The target was a protein kinase domain-containing protein from Pseudomonas.

Target sequence: MKLVEIPTITHGVAQKALIECDRQNRTLTMLLEKGSRKTYVANDLYECLGLLRADFPETKFLCKGSKLNVHPSRMSSQMSAGIVAYELILGVPSEPDDVVNIFDFEDVDITNDIKQQRDFYIRWLDSLNRQQD

Starting nanobody, numbered sequentially along the chain: QVQLVESGGGSAQPGGSLRLSCAVSGSNFDVLVMGWFRQAPGKQRELVARIIIEDGSTNYADSVKGRFTISRDNGWNTVYLQSNSLKPEDSAVYYCNVIIHDFDELRTLNYWGQGTQVTVSS

Computed backbone of the complex, before any changes:
């Protein structure tokens, strides 16, 4: 169990989300006001972060895992529980230098909709198969 | 190390069928995209069909739509191209193309088969 702080912006106000990360059980637990808590369970922590963000549509979660072009590989999902992922560029095969931690700070291209991140990943895969005849 | 084994090429009559297959072997990788390209003499290599493993989506060249079908067998990492209603214009060397994520190198890599000849008599 590890406590993670993610910078947030809600209606222009900077705050922090306090999240308990359980890598072994693949859960994220958001610590809410008045001692209440909500736990998100998924196949990996990247997906947990997606479920969490969907509950707070007016809040920007300023981390790499919220960035449009950040997506884990199947291996990073299995080996890291989705804590590490790739920062992707259309048309460019991924390399080790593209690996990021999903909790690291990011404020560009932030989304609460993990489906947009999956759609970008599919577009990225499509872009790799467009080699000239 | 990843290896591709292509089979199913050969000769056909116009209107006939061939089924191409490409088996991907090796360890420590995930397959991301599988597809077929072809190259006729004097022409550039062109995409025939591809499948994105993540969502199963497929794309076909306009020249083969309705005649060719790409499919895969998850249990054996094998991709198939069912090529029906063959025309002399389909004569070419067909190359399997596989894009993988390599666990040892932590990078996306592109592999090509050696090619298999398809000849449709005129």
């Amino acid at each position: 169990m590890k406590l993670v702080e993610i910078p947030t912006i809600t209606h222009g106000v900077a705050q922090k989300a306090l999240i308990e990360c359980d890598r072994q059980n693949r859960t994220l637990t958001m610590l809410l006001e008045k001692g209440s808590r909500k736990t998100y369970v998924a196949n990996d922590l990247y997906e947990c972060l997606g479920l969490l963000r969907a509950d707070f549509p007016e809040t920007k979660f300023l981390c790499k895992g919220s960035k449009l072009n950040v997506h884990p590989s199947r291996m990073s999902s299995q080996m890291s529980a989705g804590i590490v992922a790739y920062e992707l560029i259309l048309g460019v095969p991924s390399e080790p230098d593209d690996v990021v931690n999903i909790f690291d700070f990011e404020d560009v291209d932030i989304t609460n909709d993990i489906k947009q991140q999956r759609d970008f990943y599919i577009r990225w895969l499509d872009s790799l198969n467009r080699q000239q005849d | 190390q990843v290896q591709l084994v292509e089979s199913g090429g050969g000769s056909a009559q116009p209107g006939g069928s061939l089924r191409l297959s490409c088996a991907v072997s090796g360890s420590n990788f995930d397959v991301l995209v599988m597809g077929w390209f072809r190259q006729a003499p004097g022409k550039q290599r062109e995409l025939v069909a591809r499948i994105i493993i993540e969502d199963g989506s497929t794309n076909y060249a306009d020249s083969v739509k309705g005649r060719f079908t790409i499919s895969r067998d998850n249990g054996w990492n094998t991709v198939y191209l069912q090529s029906n209603s063959l025309k002399p214009e389909d004569s070419a060397v067909y190359y399997c193309n596989v894009i993988i994520h390599d666990f040892d190198e932590l990078r996306t890599l592109n592999y090509w088969g050696q090619g298999t000849q398809v000849t449709v008599s005129s």

All structures and binding outcomes here were computed rather than measured, so they may be mistaken.

## Trial 1

Ile52Phe/Glu54Asp/Phe103Met was predicted to bind worse than the starting nanobody. In CDR2, Ile52 had rested against the target's Ile122, Leu125 and Asp126, and phenylalanine reached only the first two. Asp54 kept the salt bridge to target Arg118 but, being a methylene shorter than glutamate, no longer lay against Tyr121 and Ile122. In CDR3, Met103 met target Met75 as phenylalanine had. A looser fit of CDR2 against the helix was the likeliest cause, and the swaps were dropped.

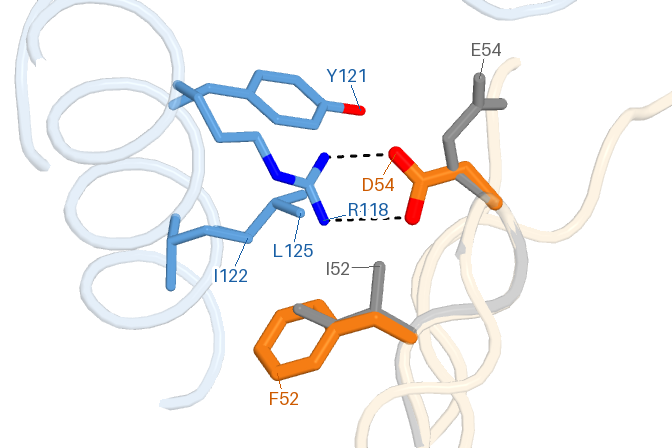
Glu54Asp and Ile52Phe near target Arg118, Tyr121, Ile122 and Leu125, with the old binder laid onto the new pose, old side chains gray, new ones orange and target residues blue. In every panel, a dashed line is a polar contact in that particular model; the text goes by what most predictions agree on, which may be fewer bonds.

## Trial 2

Val33Gly/Ile99Val/His101Asp was expected to reduce affinity sharply, and no reliable complex emerged. Val33 in CDR1 had covered target Leu125, while Ile99 in CDR3 lay against Leu128 and Asn129. Binder His101 had sat among target Ser73, Met75 and Tyr86, hydrogen bonding to the tyrosine. Trimming hydrophobic side chains while bringing a charge to that partly nonpolar patch could have undone the fit, though no single swap could be blamed.

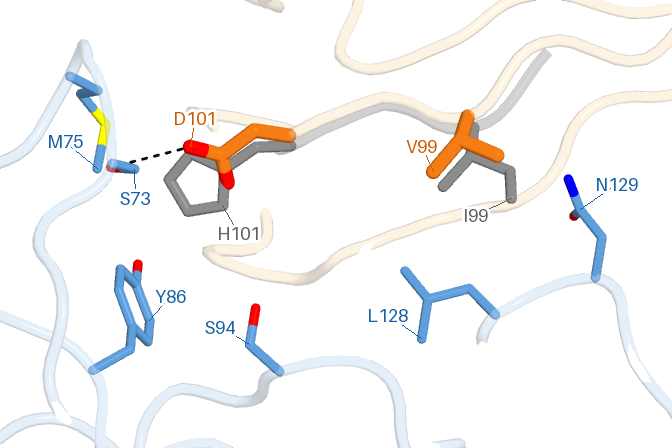
His101Asp and Ile99Val, with target Ser73, Met75, Tyr86, Leu128 and Asn129.

## Trial 3

Asn28Phe alone left predicted binding essentially unchanged. This CDR1 asparagine had no lasting contact with the target, and the ring only grazed target Met75. Elsewhere, binder Arg50 lost its salt bridge to target Asp126 but gained a hydrogen bond to the Leu128 backbone, one of several shifts that apparently balanced out. The starting design remained the running best.

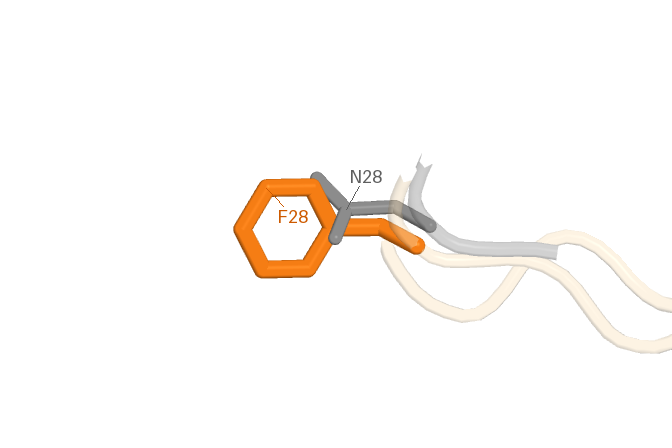
Asn28Phe, with no target residue close enough to be drawn.

## Trial 4

Val33Ile/Ile53Phe/Asn110Lys was predicted to diminish binding. Ile33 still lay against target Leu125, and position 53 in CDR2 only brushed target Arg74 with either side chain. Lys110 in CDR3 turned a glancing contact with target Leu128 into a hydrogen bond to its backbone. However, binder Arg50 lost its packing and backbone hydrogen bond with target Asp126, and binder Asn97 its hydrogen bond to target Asn129. The larger side chains may have unsettled these neighbors, and none was kept.

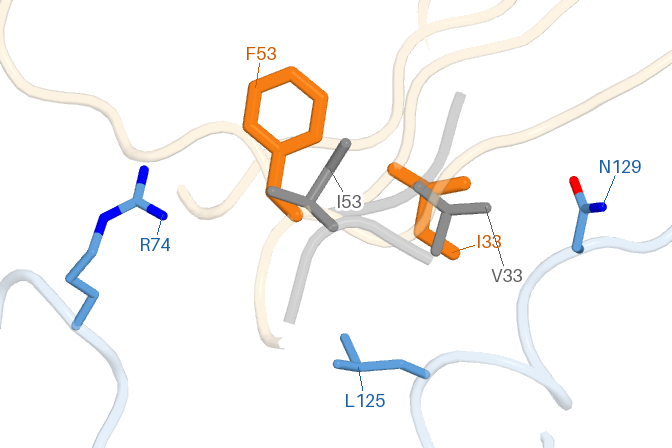
Val33Ile and Ile53Phe, with target Arg74, Leu125 and Asn129.

## Trial 5

With Val33Ala/Asp102Ser/Thr108Asp, the nanobody was predicted to bind far worse, and it could not be placed on the target with confidence. Asp102 in CDR3 had made no regular contact, but the other positions had. Alanine offered less surface for target Leu125 than valine. Binder Thr108 had nestled against target Pro93 and Trp124 while hydrogen bonding to the backbone and side chain of Ser94, a close setting that plausibly suited a carboxylate poorly.

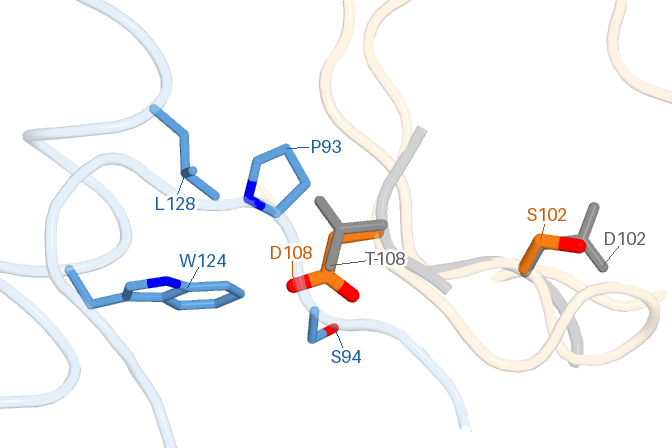
Thr108Asp and Asp102Ser laid onto the earlier design's pose, with target Pro93, Ser94, Trp124 and Leu128.

## Trial 6

Asn28Phe/Phe103Tyr/Asp104Phe was expected to enhance affinity and became the running best. The contacts explained little. Tyr103 lay against target Met75 like its predecessor, neither Phe28 nor Phe104 held a contact, and the only gain was binder Glu54 settling along target Arg118. Because Asn28Phe had been neutral alone, the CDR3 swaps were the likelier contributors, perhaps through loop shape or the removal of a negative charge.

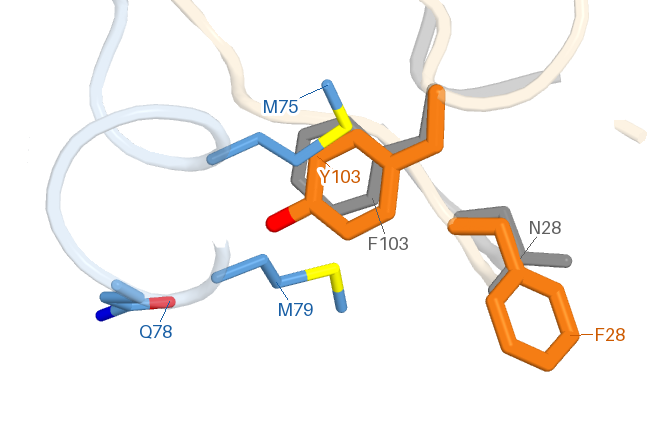
Phe103Tyr and Asn28Phe, with target Met75, Gln78 and Met79.

## Trial 7

A steep loss of binding was predicted for Arg50Ile/Ile52Val/Asn110Ser, which yielded no dependable pose and was discarded. Arg50 in CDR2 had held target Asp126 through packing, a salt bridge and a backbone hydrogen bond, despite the like charge of target Arg130 nearby. Isoleucine could supply neither polar interaction. Valine also offered less surface than Ile52 to target Ile122, Leu125 and Asp126. Binder Asn110 had only skimmed target Leu128 and Asn129, so suspicion fell mainly on CDR2.

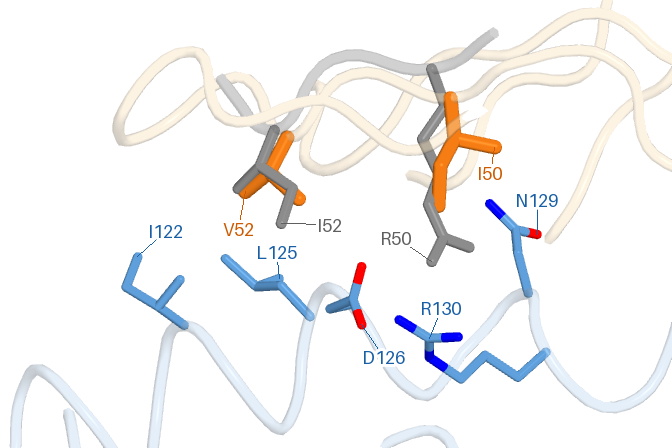
Arg50Ile and Ile52Val, with target Ile122, Leu125, Asp126, Asn129 and Arg130.

## Trial 8

Val31Pro/Glu105Leu/Asn110Thr was predicted to boost binding, and all three swaps were carried forward. Position 31 in CDR1 stayed clear of the target, Leu105 in CDR3 grazed target Pro96 as glutamate had, and Thr110 just reached target Asn129. Binder Arg50 traded its packing and salt bridge with target Asp126 for a hydrogen bond to the Leu128 backbone. These contacts did not account for the gain. Proline may have stiffened CDR1, or shedding another acidic side chain may have helped.

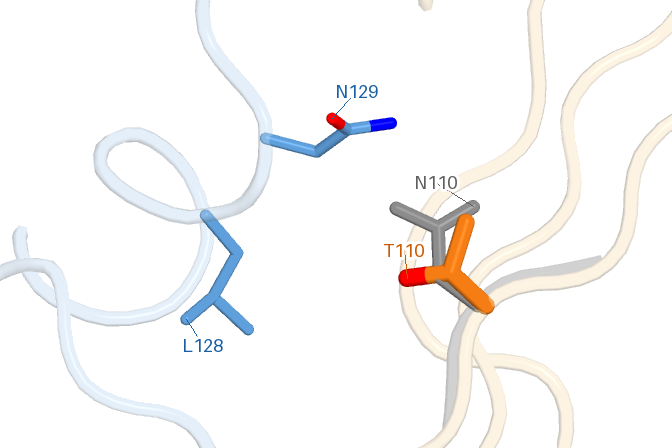
Asn110Thr beside target Leu128 and Asn129.

## Trial 9

Tyr103Arg made no appreciable difference to predicted affinity. The arginine stayed against target Met75, presumably using its aliphatic stem, and added a hydrogen bond to target Gln78. Binder Arg50 also regained its salt bridge to target Asp126, while losing its bond to the Leu128 backbone. Position 103 thus seemed not to require a ring, but the running best kept Tyr103.

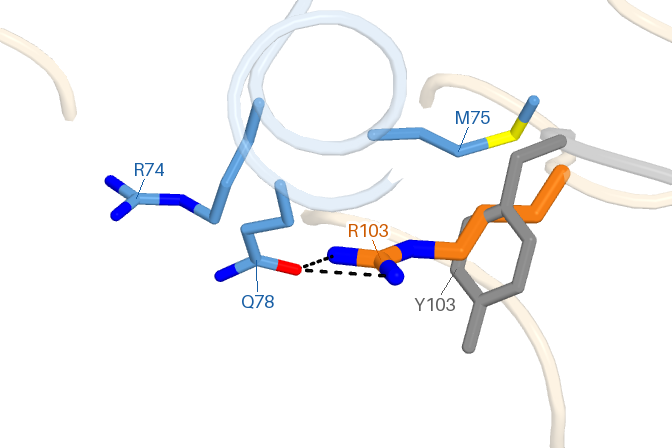
Tyr103Arg, with target Arg74, Met75 and Gln78.

## Trial 10

Arg50Ser/Ile99Phe/Leu106Gln was predicted to bind much worse, and the nanobody moved to a different pose. Arg50 had hydrogen bonded to the backbone of target Asp126 and Leu128, whereas Ser50 bonded to that of Met79. Position 99 left target Leu128 and Asn129 for Ser76, Met79, Val84 and Val99. In CDR3, Gln106 lost leucine's contact with target Pro96. Serine was probably too short to hold the original site, although the swaps were not separated, and all were dropped.

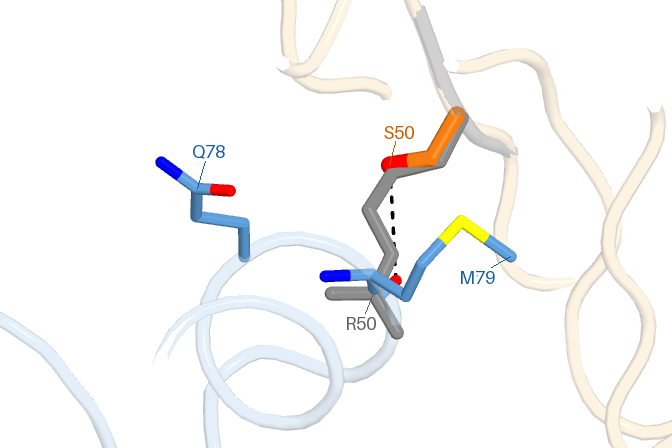
Arg50Ser near target Gln78 and Met79, with the old binder laid onto the new pose.

## Trial 11

Ile99Trp was expected to leave affinity about where it was. The indole kept the contact with target Leu128 and exchanged Asn129 for Pro93. There was evidently room for a large ring, which argued against bulk at position 99 as the trouble in the previous trial. With no predicted advantage to tryptophan, Ile99 stayed.

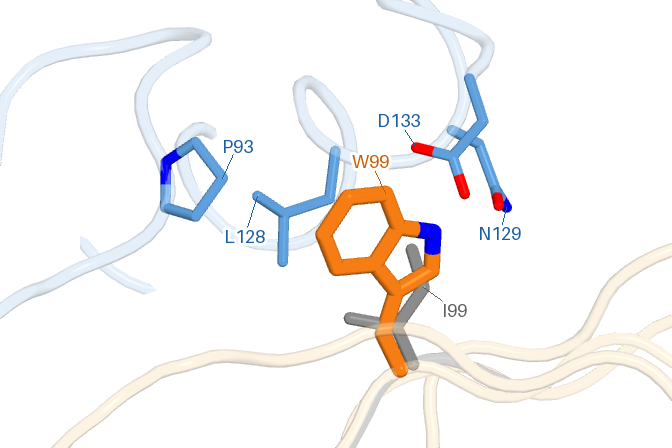
Ile99Trp, with target Pro93, Leu128, Asn129 and Asp133.

## Trial 12

Leu106Pro alone was predicted to bind better and became the running best. Leucine had touched target Pro96, and proline contacted both Pro96 and Val99. CDR1 engaged further too, with Phe28 reaching target Met79 and Asp30 meeting Met75 and hydrogen bonding to Ser73. Meanwhile binder Val33 left target Leu125, and binder Ile52 left Ile122. The compact ring probably fitted this nonpolar patch while restraining CDR3, letting the nanobody seat a little differently.

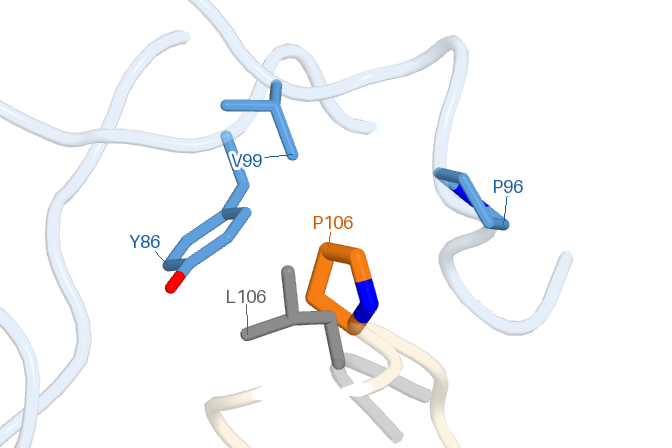
Leu106Pro, with target Tyr86, Pro96 and Val99.

## Trial 13

Leu32Pro/Arg50Lys/Asp55Glu was expected to reduce affinity severely, leaving no credible pose. Leu32 in CDR1 had covered target Trp124 and Leu125, and Asp55 in CDR2 had leaned on target Ile122. Binder Arg50 had been engaging both target Asp126 and Asn129. Lysine kept the charge but lacked the guanidinium group's spread of hydrogen bond donors, while proline removed leucine's reach and could have bent CDR1. Either might explain the result, and the running best stood.

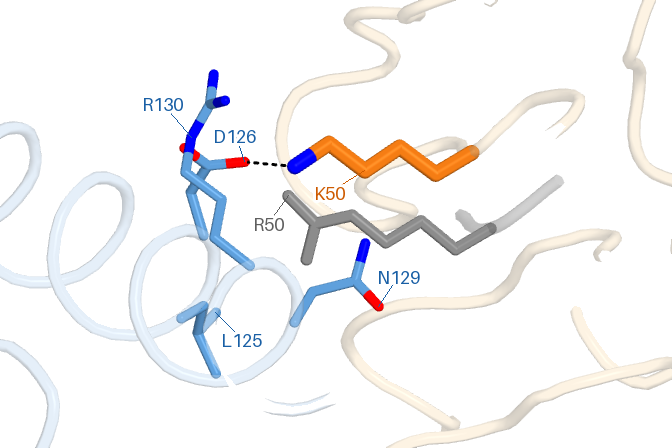
Arg50Lys, with target Leu125, Asp126, Asn129 and Arg130.

## Trial 14

On its own, Thr108Asp was predicted to diminish binding greatly. Yet aspartate kept the hydrogen bonds to target Ser94 and lay against Pro93 and Trp124, so its contacts gave little warning. Elsewhere, binder Asp30, Arg50 and Pro106 lost contacts with target Ser73, Asn129 and Val99, respectively. The likely cost was stripping water from a carboxylate beside nonpolar rings, with no positive partner. This swap might also have sufficed to sink trial 5, and Thr108 was retained.

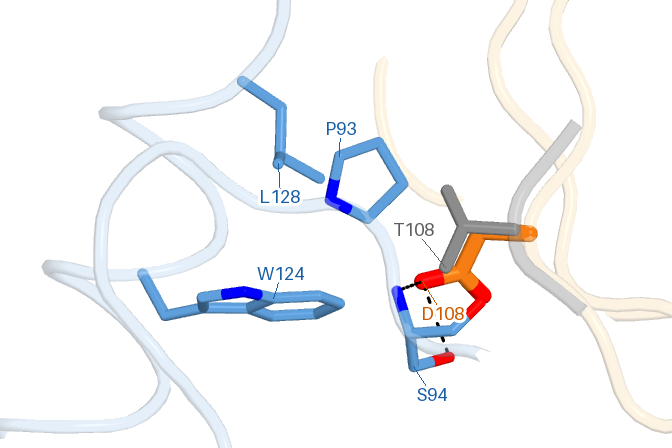
Thr108Asp, with target Pro93, Ser94, Trp124 and Leu128.

## Trial 15

Predicted binding held about level with Phe104Leu. Phenylalanine had only brushed target Met79, and leucine made no persistent contact. The ring therefore seemed dispensable at this peripheral CDR3 position, but the swap offered nothing and was not adopted.

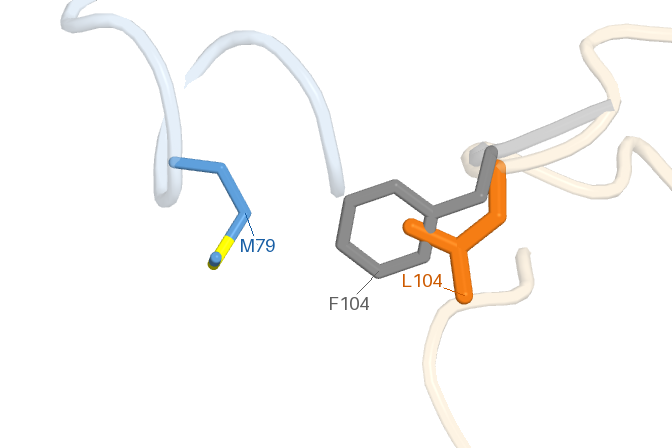
Phe104Leu near target Met79.

## The final design and what the target favors

The best design overall came from trial 12 and carried Asn28Phe/Val31Pro/Phe103Tyr/Asp104Phe/Glu105Leu/Leu106Pro/Asn110Thr. It was predicted to bind far better than the starting nanobody, with a confidently modelled interface.

Final sequence: QVQLVESGGGSAQPGGSLRLSCAVSGSFFDPLVMGWFRQAPGKQRELVARIIIEDGSTNYADSVKGRFTISRDNGWNTVYLQSNSLKPEDSAVYYCNVIIHDYFLPRTLTYWGQGTQVTVSS

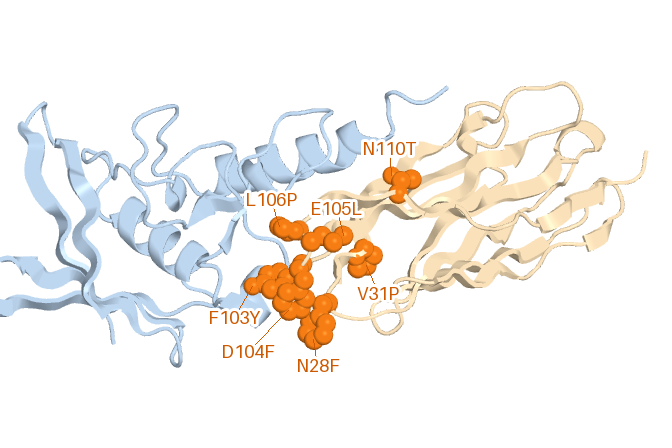
The whole final complex, with the target pale blue, the binder pale orange and side chains that differ from the start as orange spheres.

Along the target helix from Arg118 to Asn129, the predictions favored keeping the original binder side chains. Leu32, Ile52 and Ile99 supplied hydrophobic cover for target Trp124, Leu125 and Leu128, with room to spare at position 99. Binder Glu54 had the length to pack against the helix while pairing with target Arg118. Binder Arg50 bonded to target Asp126 and Asn129, and every variant lacking it fared far worse, though always alongside other swaps.

In CDR3, the clearest predicted preferences were proline at 106, against target Pro96 and Val99, and a small, neutral threonine at 108, bonded to target Ser94. Around target Met75 and Tyr86, the favored design kept binder Asp30 and His101, with tyrosine or arginine serving about equally at 103. Uncharged residues at binder positions 104 and 105 accompanied predicted gains, without being shown to cause them.

Above all, the predictions argued for avoiding aspartate at binder position 108 and, less directly, for not replacing Arg50 or trimming the side chains that covered the target helix.